Mutating a minibinder against long-chain-alcohol dehydrogenase 1

The target was long-chain-alcohol dehydrogenase 1.

Target sequence: MDISRAITLHLPKRFEVGTGTAARLGDWVPEGARVLVIALPVTAAMVGKLGLKGSVTVFDAVQPEPKDTCLDAALAAARACRPDVIVGLGGGSVMDVAKLVAALWNSDQTLADVAGPNKVAQKGALLAQVATTAGTGSEGGIRALITSSETGMKVAVESPHLAADIAILDPELTMSVPPAITAATGVDALAHCVEAFTNINSHPLIDDYARMGIRLAGRFLQRAVEDGSDAEARAGMLLSSFYGGLCLGPVNTAAGHALAYPLGTRAGIPHGLSVALLFPNVLGFNAPARPEKTAEVLTALGLQASEDPETVVQGTRAYCTALGIKMSMQDHGAAEAELPGWAAEAHAIRRLMDNNPRDMSVGEVEAIYRAAF

Starting binder: MKWKEHLKKAKEYLEKNGINAKKFFIIFGDDMEKVAKKYPDDFDAFFYYFLLYVDFFQYGKNQ

Here is the predicted structure of the unmutated complex.
Amino acid sequence: MDISRAITLHLPKRFEVGTGTAARLGDWVPEGARVLVIALPVTAAMVGKLGLKGSVTVFDAVQPEPKDTCLDAALAAARACRPDVIVGLGGGSVMDVAKLVAALWNSDQTLADVAGPNKVAQKGALLAQVATTAGTGSEGGIRALITSSETGMKVAVESPHLAADIAILDPELTMSVPPAITAATGVDALAHCVEAFTNINSHPLIDDYARMGIRLAGRFLQRAVEDGSDAEARAGMLLSSFYGGLCLGPVNTAAGHALAYPLGTRAGIPHGLSVALLFPNVLGFNAPARPEKTAEVLTALGLQASEDPETVVQGTRAYCTALGIKMSMQDHGAAEAELPGWAAEAHAIRRLMDNNPRDMSVGEVEAIYRAAF
Amino acid sequence: MKWKEHLKKAKEYLEKNGINAKKFFIIFGDDMEKVAKKYPDDFDAFFYYFLLYVDFFQYGKNQ
Repeated sequence: MDISRAITLHLPKRFEVGTGTAARLGDWVPEGARVLVIALPVTAAMVGKLGLKGSVTVFDAVQPEPKDTCLDAALAAARACRPDVIVGLGGGSVMDVAKLVAALWNSDQTLADVAGPNKVAQKGALLAQVATTAGTGSEGGIRALITSSETGMKVAVESPHLAADIAILDPELTMSVPPAITAATGVDALAHCVEAFTNINSHPLIDDYARMGIRLAGRFLQRAVEDGSDAEARAGMLLSSFYGGLCLGPVNTAAGHALAYPLGTRAGIPHGLSVALLFPNVLGFNAPARPEKTAEVLTALGLQASEDPETVVQGTRAYCTALGIKMSMQDHGAAEAELPGWAAEAHAIRRLMDNNPRDMSVGEVEAIYRAAF
Repeated sequence: MKWKEHLKKAKEYLEKNGINAKKFFIIFGDDMEKVAKKYPDDFDAFFYYFLLYVDFFQYGKNQ
């Protein structure tokens, strides 16, 4: 690993972890601040837990896959109340909308103007991110995704100006997340770390965050699934998710996420489940290119360390099964006849596939799908 | 039974909002039955958890 290679990591300015930290948010924002909370309908009920003291407006109409029309509605709400502080109270969808509202509400720039890297001119409000799920790690990242209602395609915005001023990881806000969702989003968080760790572009700085996130998942994910009120396990998974989020900007993901894409877009399989279904076989495929790191991942998960592809696949599939995940694509409604087409689509996602430590042909993608079917 | 009525209302919600109910219940049907039986007399509690599954189901669908 080349520690002298230049790399940039943008971090939240303030990072608060632990039980009760969400209730202290009012202490960390300017006195008398006008606050706009971005939420889902279900997370809007938590606004009273934030200890906010000033004028509070809530926009609770974020969609799970937010479109530019949802962003426009959130921007209109912001322009009406003129917030000093934007709070993202939710999962990745909410936090991505909050990033863009903070960047755009008081700016002449449109979404089209800022699409792509390093085009956001300024941040128009203090951004506080309060995660209610342990999965995407959006609270640690500088990237936001919005779906264009015109094209159906994702618009990515990436800028240091999207970084949180305050990121809060309070386990009390995650305890109602059901076991099945906890498991799938937890494997997604784990996969962010593993794919960055084994990436062709890996870096010792990011490897340290990835390693910490992997170890936290190994220690706490099963516990969080078994007992959603386990505050220590919930905090561990929030931190694992945050570390995974830090990895996405500098290094990003690779084949695991690329192969998961068609399951979501073609079969309607939720993202975290799609990632989990492919995680064992992709790690096994990559093991010959990253044998020491792969053995380290298995050790961190409490599995017998190995660099043998078959042993890696069996161990990590058992790990996911123990979380209660049905590890067959067929069990989630995938059709075998569609696998060749999905393989071509996944292989074409060169931005992610090119990050994989081992070249993967279309035929090898299809073989992985068939092994996971 | 009241828990079966919860599931009927959940299906109606999905259809009204253009969400694929058949696919949703393929993936989460067992989970929805467990939640409905846990809160047979509390539709608001059932619906709260149902919406968490809807959020999760919708994430990544429109890629």

All structures and changes in binding described here came from computational prediction, and none was observed experimentally.

The first variant, K61E, reversed a charge in the binder's C-terminal loop, where Lys61 only grazed the target's Glu65, Gly264, Thr265 and Gly268. Predicted binding was essentially unchanged, and the starting design remained the parent. The glutamate made equally faint contacts with target Leu145, Tyr261 and His271, suggesting that neither charge had a firm partner.

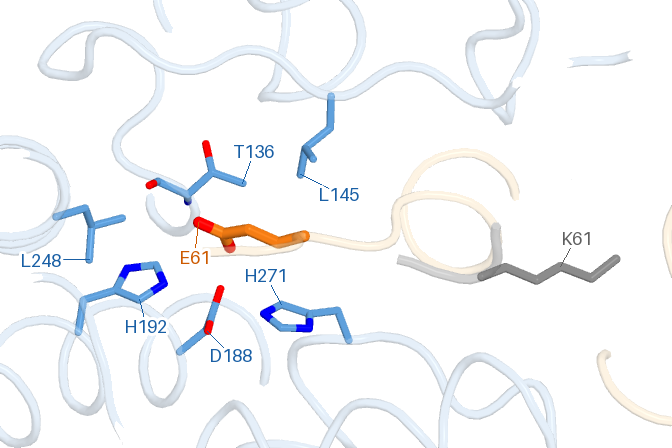
K61E with the old binder laid onto the new pose, showing the old side chain in gray, the new one in orange and target residues, including Leu145 and His271, in blue. The close-ups each come from a single predicted structure, whose polar contacts are dashed; some don't hold up in repeat predictions, and the text doesn't count them.

Y53M+F57Y+Q58Y changed three residues in the binder's third helix. Tyr53 had rested against target Pro178 and Ile181, Phe57 had brushed Gly268 and Pro270, and Gln58 had leaned on Pro64. The result was a large predicted loss, and the variant was dropped. No reliable pose emerged, so there were no new contacts to interpret, and the loss could not be assigned to any single mutation.

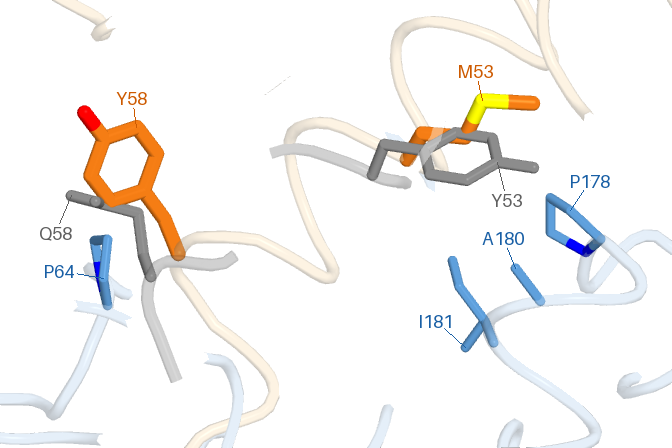
Y53M and Q58Y near target Pro64, Pro178, Ala180 and Ile181.

F56W enlarged an aromatic residue of the same helix. Phe56 sat in a mostly hydrophobic pocket formed by the target's Ile181, Ala184, Thr185, Pro270 and Leu273. This variant was predicted to bind worse and was set aside. Tryptophan kept all those partners except Leu273. The binder's tail picked up contacts, but its Tyr48, Tyr49 and Asp55 lost theirs with target Val42, Ser176 and Pro64, respectively. The larger ring may have changed how the whole helix was seated.

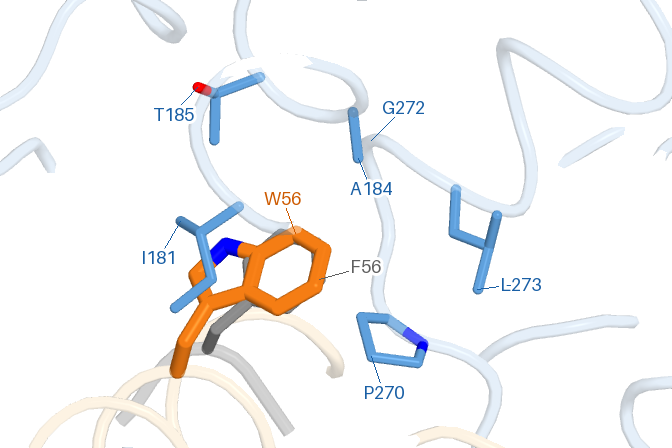
F56W among target Ile181, Ala184, Thr185, Pro270 and Leu273.

F56R replaced the same pocket-filling phenylalanine with a long, positively charged side chain. Predicted binding was far weaker, so Phe56 stayed. The model could not place this binder with confidence. A plausible reason was the cost of stripping water from arginine's charge in a pocket with no acidic residue to compensate.

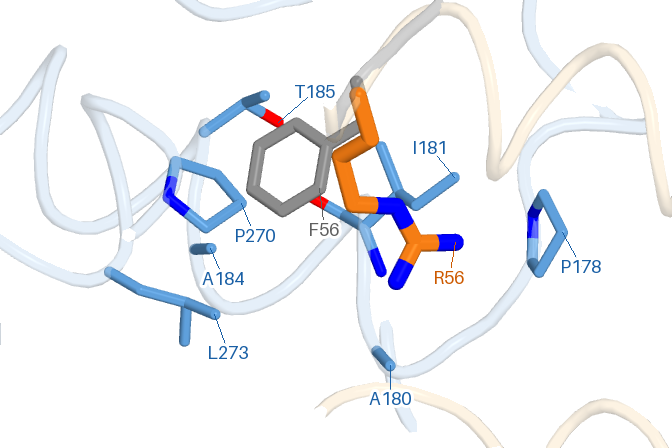
F56R laid onto the parent's pose, near target Ile181, Ala184, Pro270 and Leu273.

K34E+D55E+Q58M combined a charge reversal at binder Lys34, which had no stable target contact, with changes to Asp55 and Gln58, both lying against target Pro64. There was no appreciable predicted gain or loss, and the parent was retained. Glu34 stayed out of the interface, Glu55 reached target Leu40 instead of Pro64, and Met58 still met Pro64. These positions appeared tolerant, although opposing effects could have cancelled.

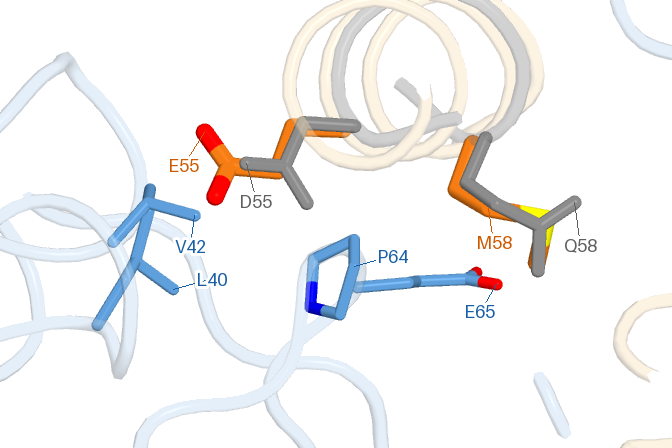
D55E and Q58M beside target Leu40, Val42, Pro64 and Glu65.

F57P put proline into the third helix in place of a ring that only skimmed target Gly268 and Pro270. It was predicted to diminish binding severely and was discarded, with no dependable pose to inspect. Proline lacks the backbone NH needed for helical hydrogen bonding, so it may have distorted the helix right beside binder Phe56. Loss of the aromatic ring could also have mattered, since the ring may have supported the binder's own fold.

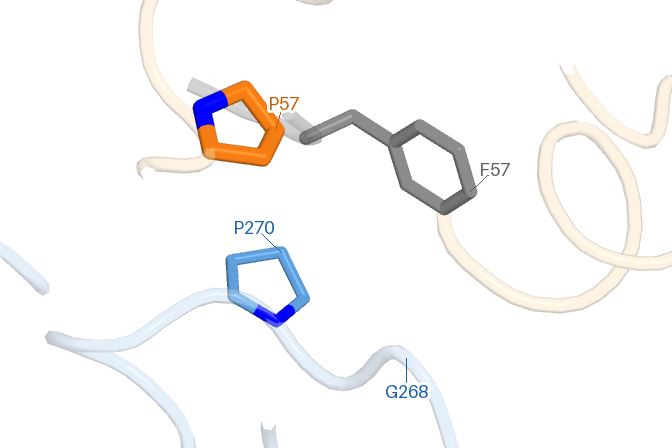
F57P laid onto the parent's pose, near target Gly268 and Pro270.

L52A trimmed a third-helix leucine that bridged the target's Val42 and Pro178. Predicted binding was weaker, and the leucine was kept. Alanine still touched Pro178 but fell short of Val42, and binder Tyr49 and Asp55 also lost contacts. A methyl group probably left too much of this nonpolar surface uncovered.

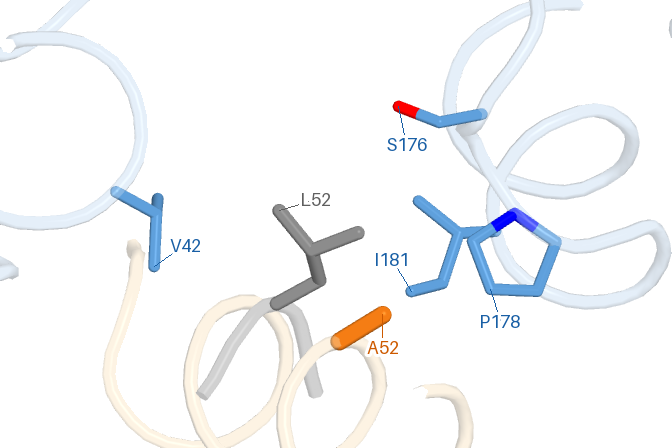
L52A near target Val42, Ser176, Pro178 and Ile181.

K23Q removed a charge in the binder's second helix, where Lys23 hydrogen-bonded to the backbone of target Ala267 and Gly333. The variant was predicted to bind better and became the parent. Gln23 kept the Ala267 bond, traded Gly333 for the backbone of His332, and nestled against Gly268. A shorter, neutral amide may have suited these backbone groups because it could hydrogen-bond without partly burying a charge. Elsewhere, binder Tyr59 gained contacts with target Gly92 and Ser93, while Phe56 lost Leu273, so that lost contact alone was unlikely to explain the F56W result.

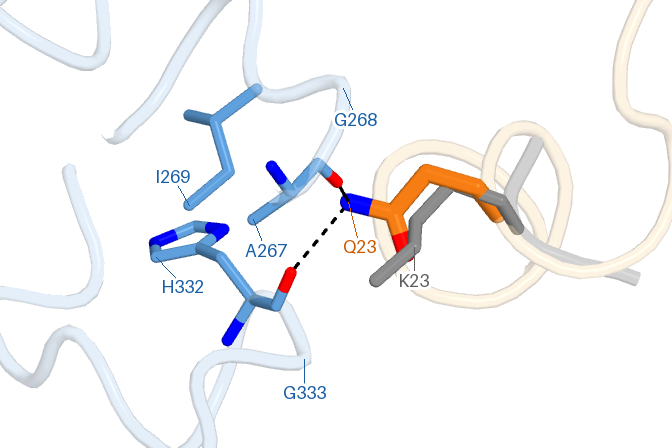
K23Q beside target Ala267, Gly268, His332 and Gly333.

I26L+L52Y+Q58M was built on that parent, in which binder Ile26 touched target His332, Leu52 touched only Pro178, and Gln58 touched Pro64. Together the mutations gave a predicted gain, and all three were carried forward. Leu26 contacted both Asp331 and His332 of the target, Tyr52 spread across Ser176, Val177 and Pro178, and Met58 stayed on Pro64. Binder Phe56 regained Leu273, and Tyr59 formed a backbone hydrogen bond with target His271, though some other contacts disappeared. Broader coverage by tyrosine would fit the predicted loss with alanine at position 52, but no variant isolated its contribution.

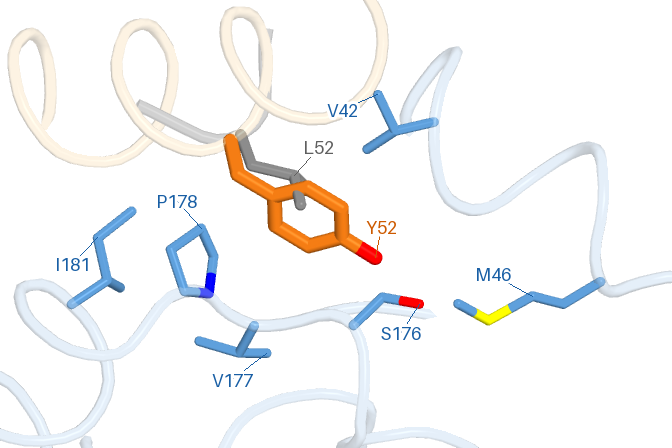
L52Y near target Val42, Ser176, Val177 and Pro178.

K61G removed the side chain of binder Lys61, which in the new parent lay against target Gly268 and hydrogen-bonded to its backbone. Predicted binding stayed about level, and the mutation was not adopted. The pose shifted, leaving glycine in glancing contact with target Leu145, Lys154 and His271. Binder Tyr59 lost His271 but gained Ser93, and Gly60 lost a hydrogen bond to target Glu65. The tail apparently had more than one comparable way to lie.

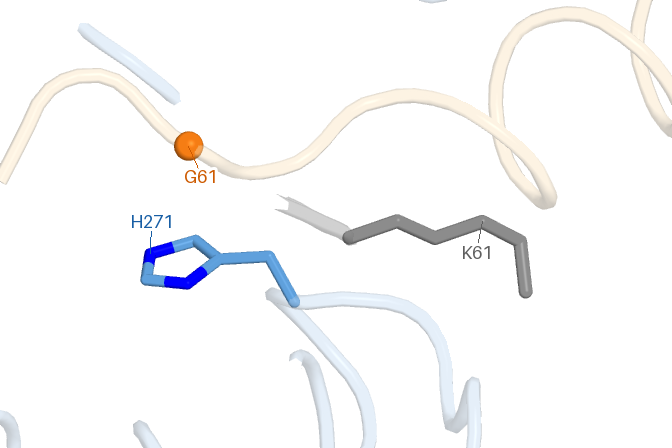
K61G near target His271, with the old binder laid onto the new pose.

K8E reversed a charge in the binder's first helix, where Lys8 made no lasting contact with the target. The variant was predicted to bind about as well as the parent, which was kept. Glu8 also stayed clear of the target, probably explaining the indifference.

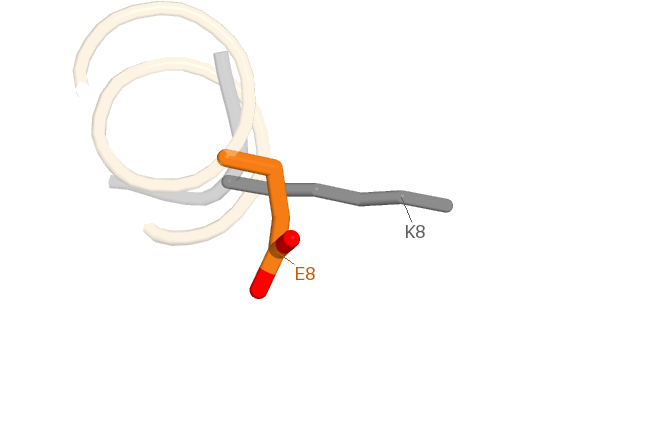
K8E, with no target residue close enough to draw.

N20D introduced a negative charge at Asn20, a binder loop residue without a steady target partner. Predicted binding hardly moved, so the asparagine remained. Aspartate has nearly the same shape and found no partner either.

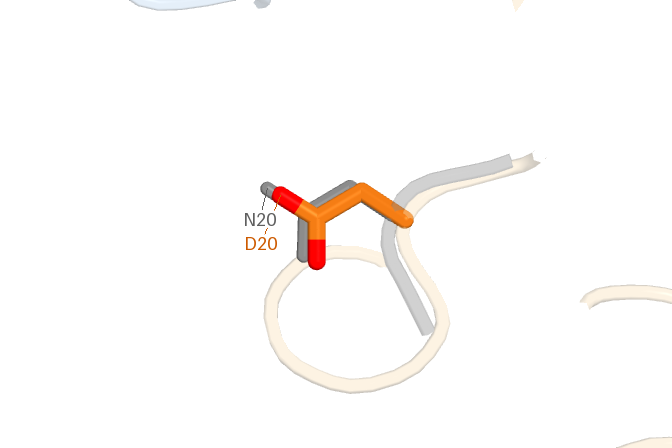
N20D, with no target residue within drawing range.

F47M exchanged a ring for a flexible hydrophobic chain at binder Phe47, which belonged to the third helix but did not consistently touch the target. It was predicted to be neutral for binding and was not taken forward. Met47 likewise stayed off the interface, and the binder seemed to accommodate either residue.

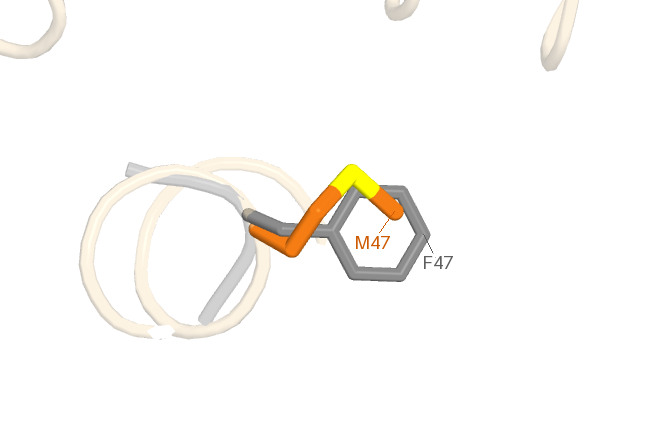
F47M, shown without target residues because none was near enough.

F28D+Y48H+F56H replaced three binder aromatics with more polar residues. Phe28 had lightly touched target Ala180 and Leu273, Tyr48 had lain against Val42 and hydrogen-bonded to Ser176, and Phe56 had filled its pocket, which here included Gly272. This brought a large predicted loss, and the parent stood. Asp28 had no stable target contact, His48 kept Val42 but lost Ser176, and His56 retained only Ile181 and Pro270. Poorer filling of the pocket would agree with the other substitutions at position 56, but any of the three mutations could have contributed.

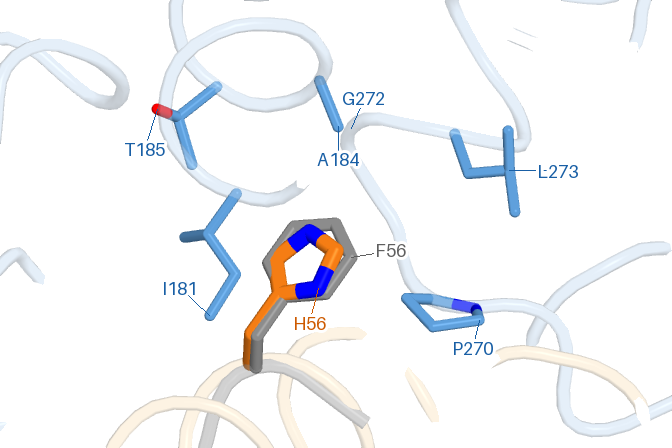
F56H among target Ile181, Ala184, Thr185, Pro270, Gly272 and Leu273.

Q63N shortened the binder's C-terminal residue, which rested on target Tyr261 and Thr265. Predicted binding was much the same, and glutamine was retained. Asn63 held on to Tyr261 alone, suggesting that the Thr265 contact added little.

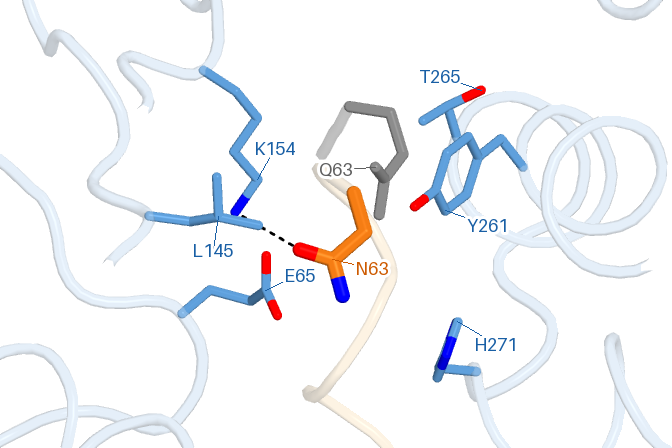
Q63N near target Tyr261 and Thr265.

The best design overall carried K23Q+I26L+L52Y+Q58M. Its interface was modelled with confidence, and it was predicted to bind far better than the starting design.

Final binder: MKWKEHLKKAKEYLEKNGINAKQFFLIFGDDMEKVAKKYPDDFDAFFYYFLYYVDFFMYGKNQ

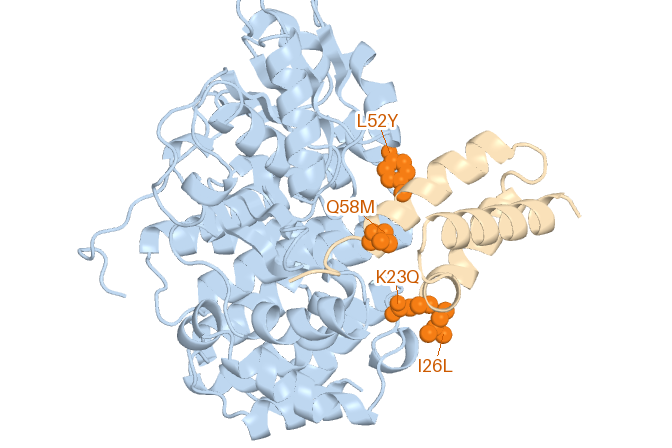
The final complex, with the target in pale blue, the binder in pale orange and the side chains that differ from the start as orange spheres.

For this target, the predictions favored an interface built around the binder's third helix. Phenylalanine at position 56 suited the hydrophobic pocket around target Ile181, Ala184, Pro270 and Leu273 better than any replacement tried. Position 52 wanted a substantial side chain over target Pro178, with leucine preferred to alanine and tyrosine present in the best design. Binder Tyr48, Tyr53 and Phe57 looked worth keeping, although the first two were only changed in combinations. On the second helix, neutral glutamine at position 23 was favored over lysine against the target backbone at Ala267 and His332, with nonpolar residues at 26 and 27 covering His332.

The predictions argued against extra bulk or positive charge at binder position 56, trimming position 52, proline at 57, and making several interface aromatics more polar at once. The changes tried at tail positions 61 and 63, and away from the interface, made little difference to predicted binding.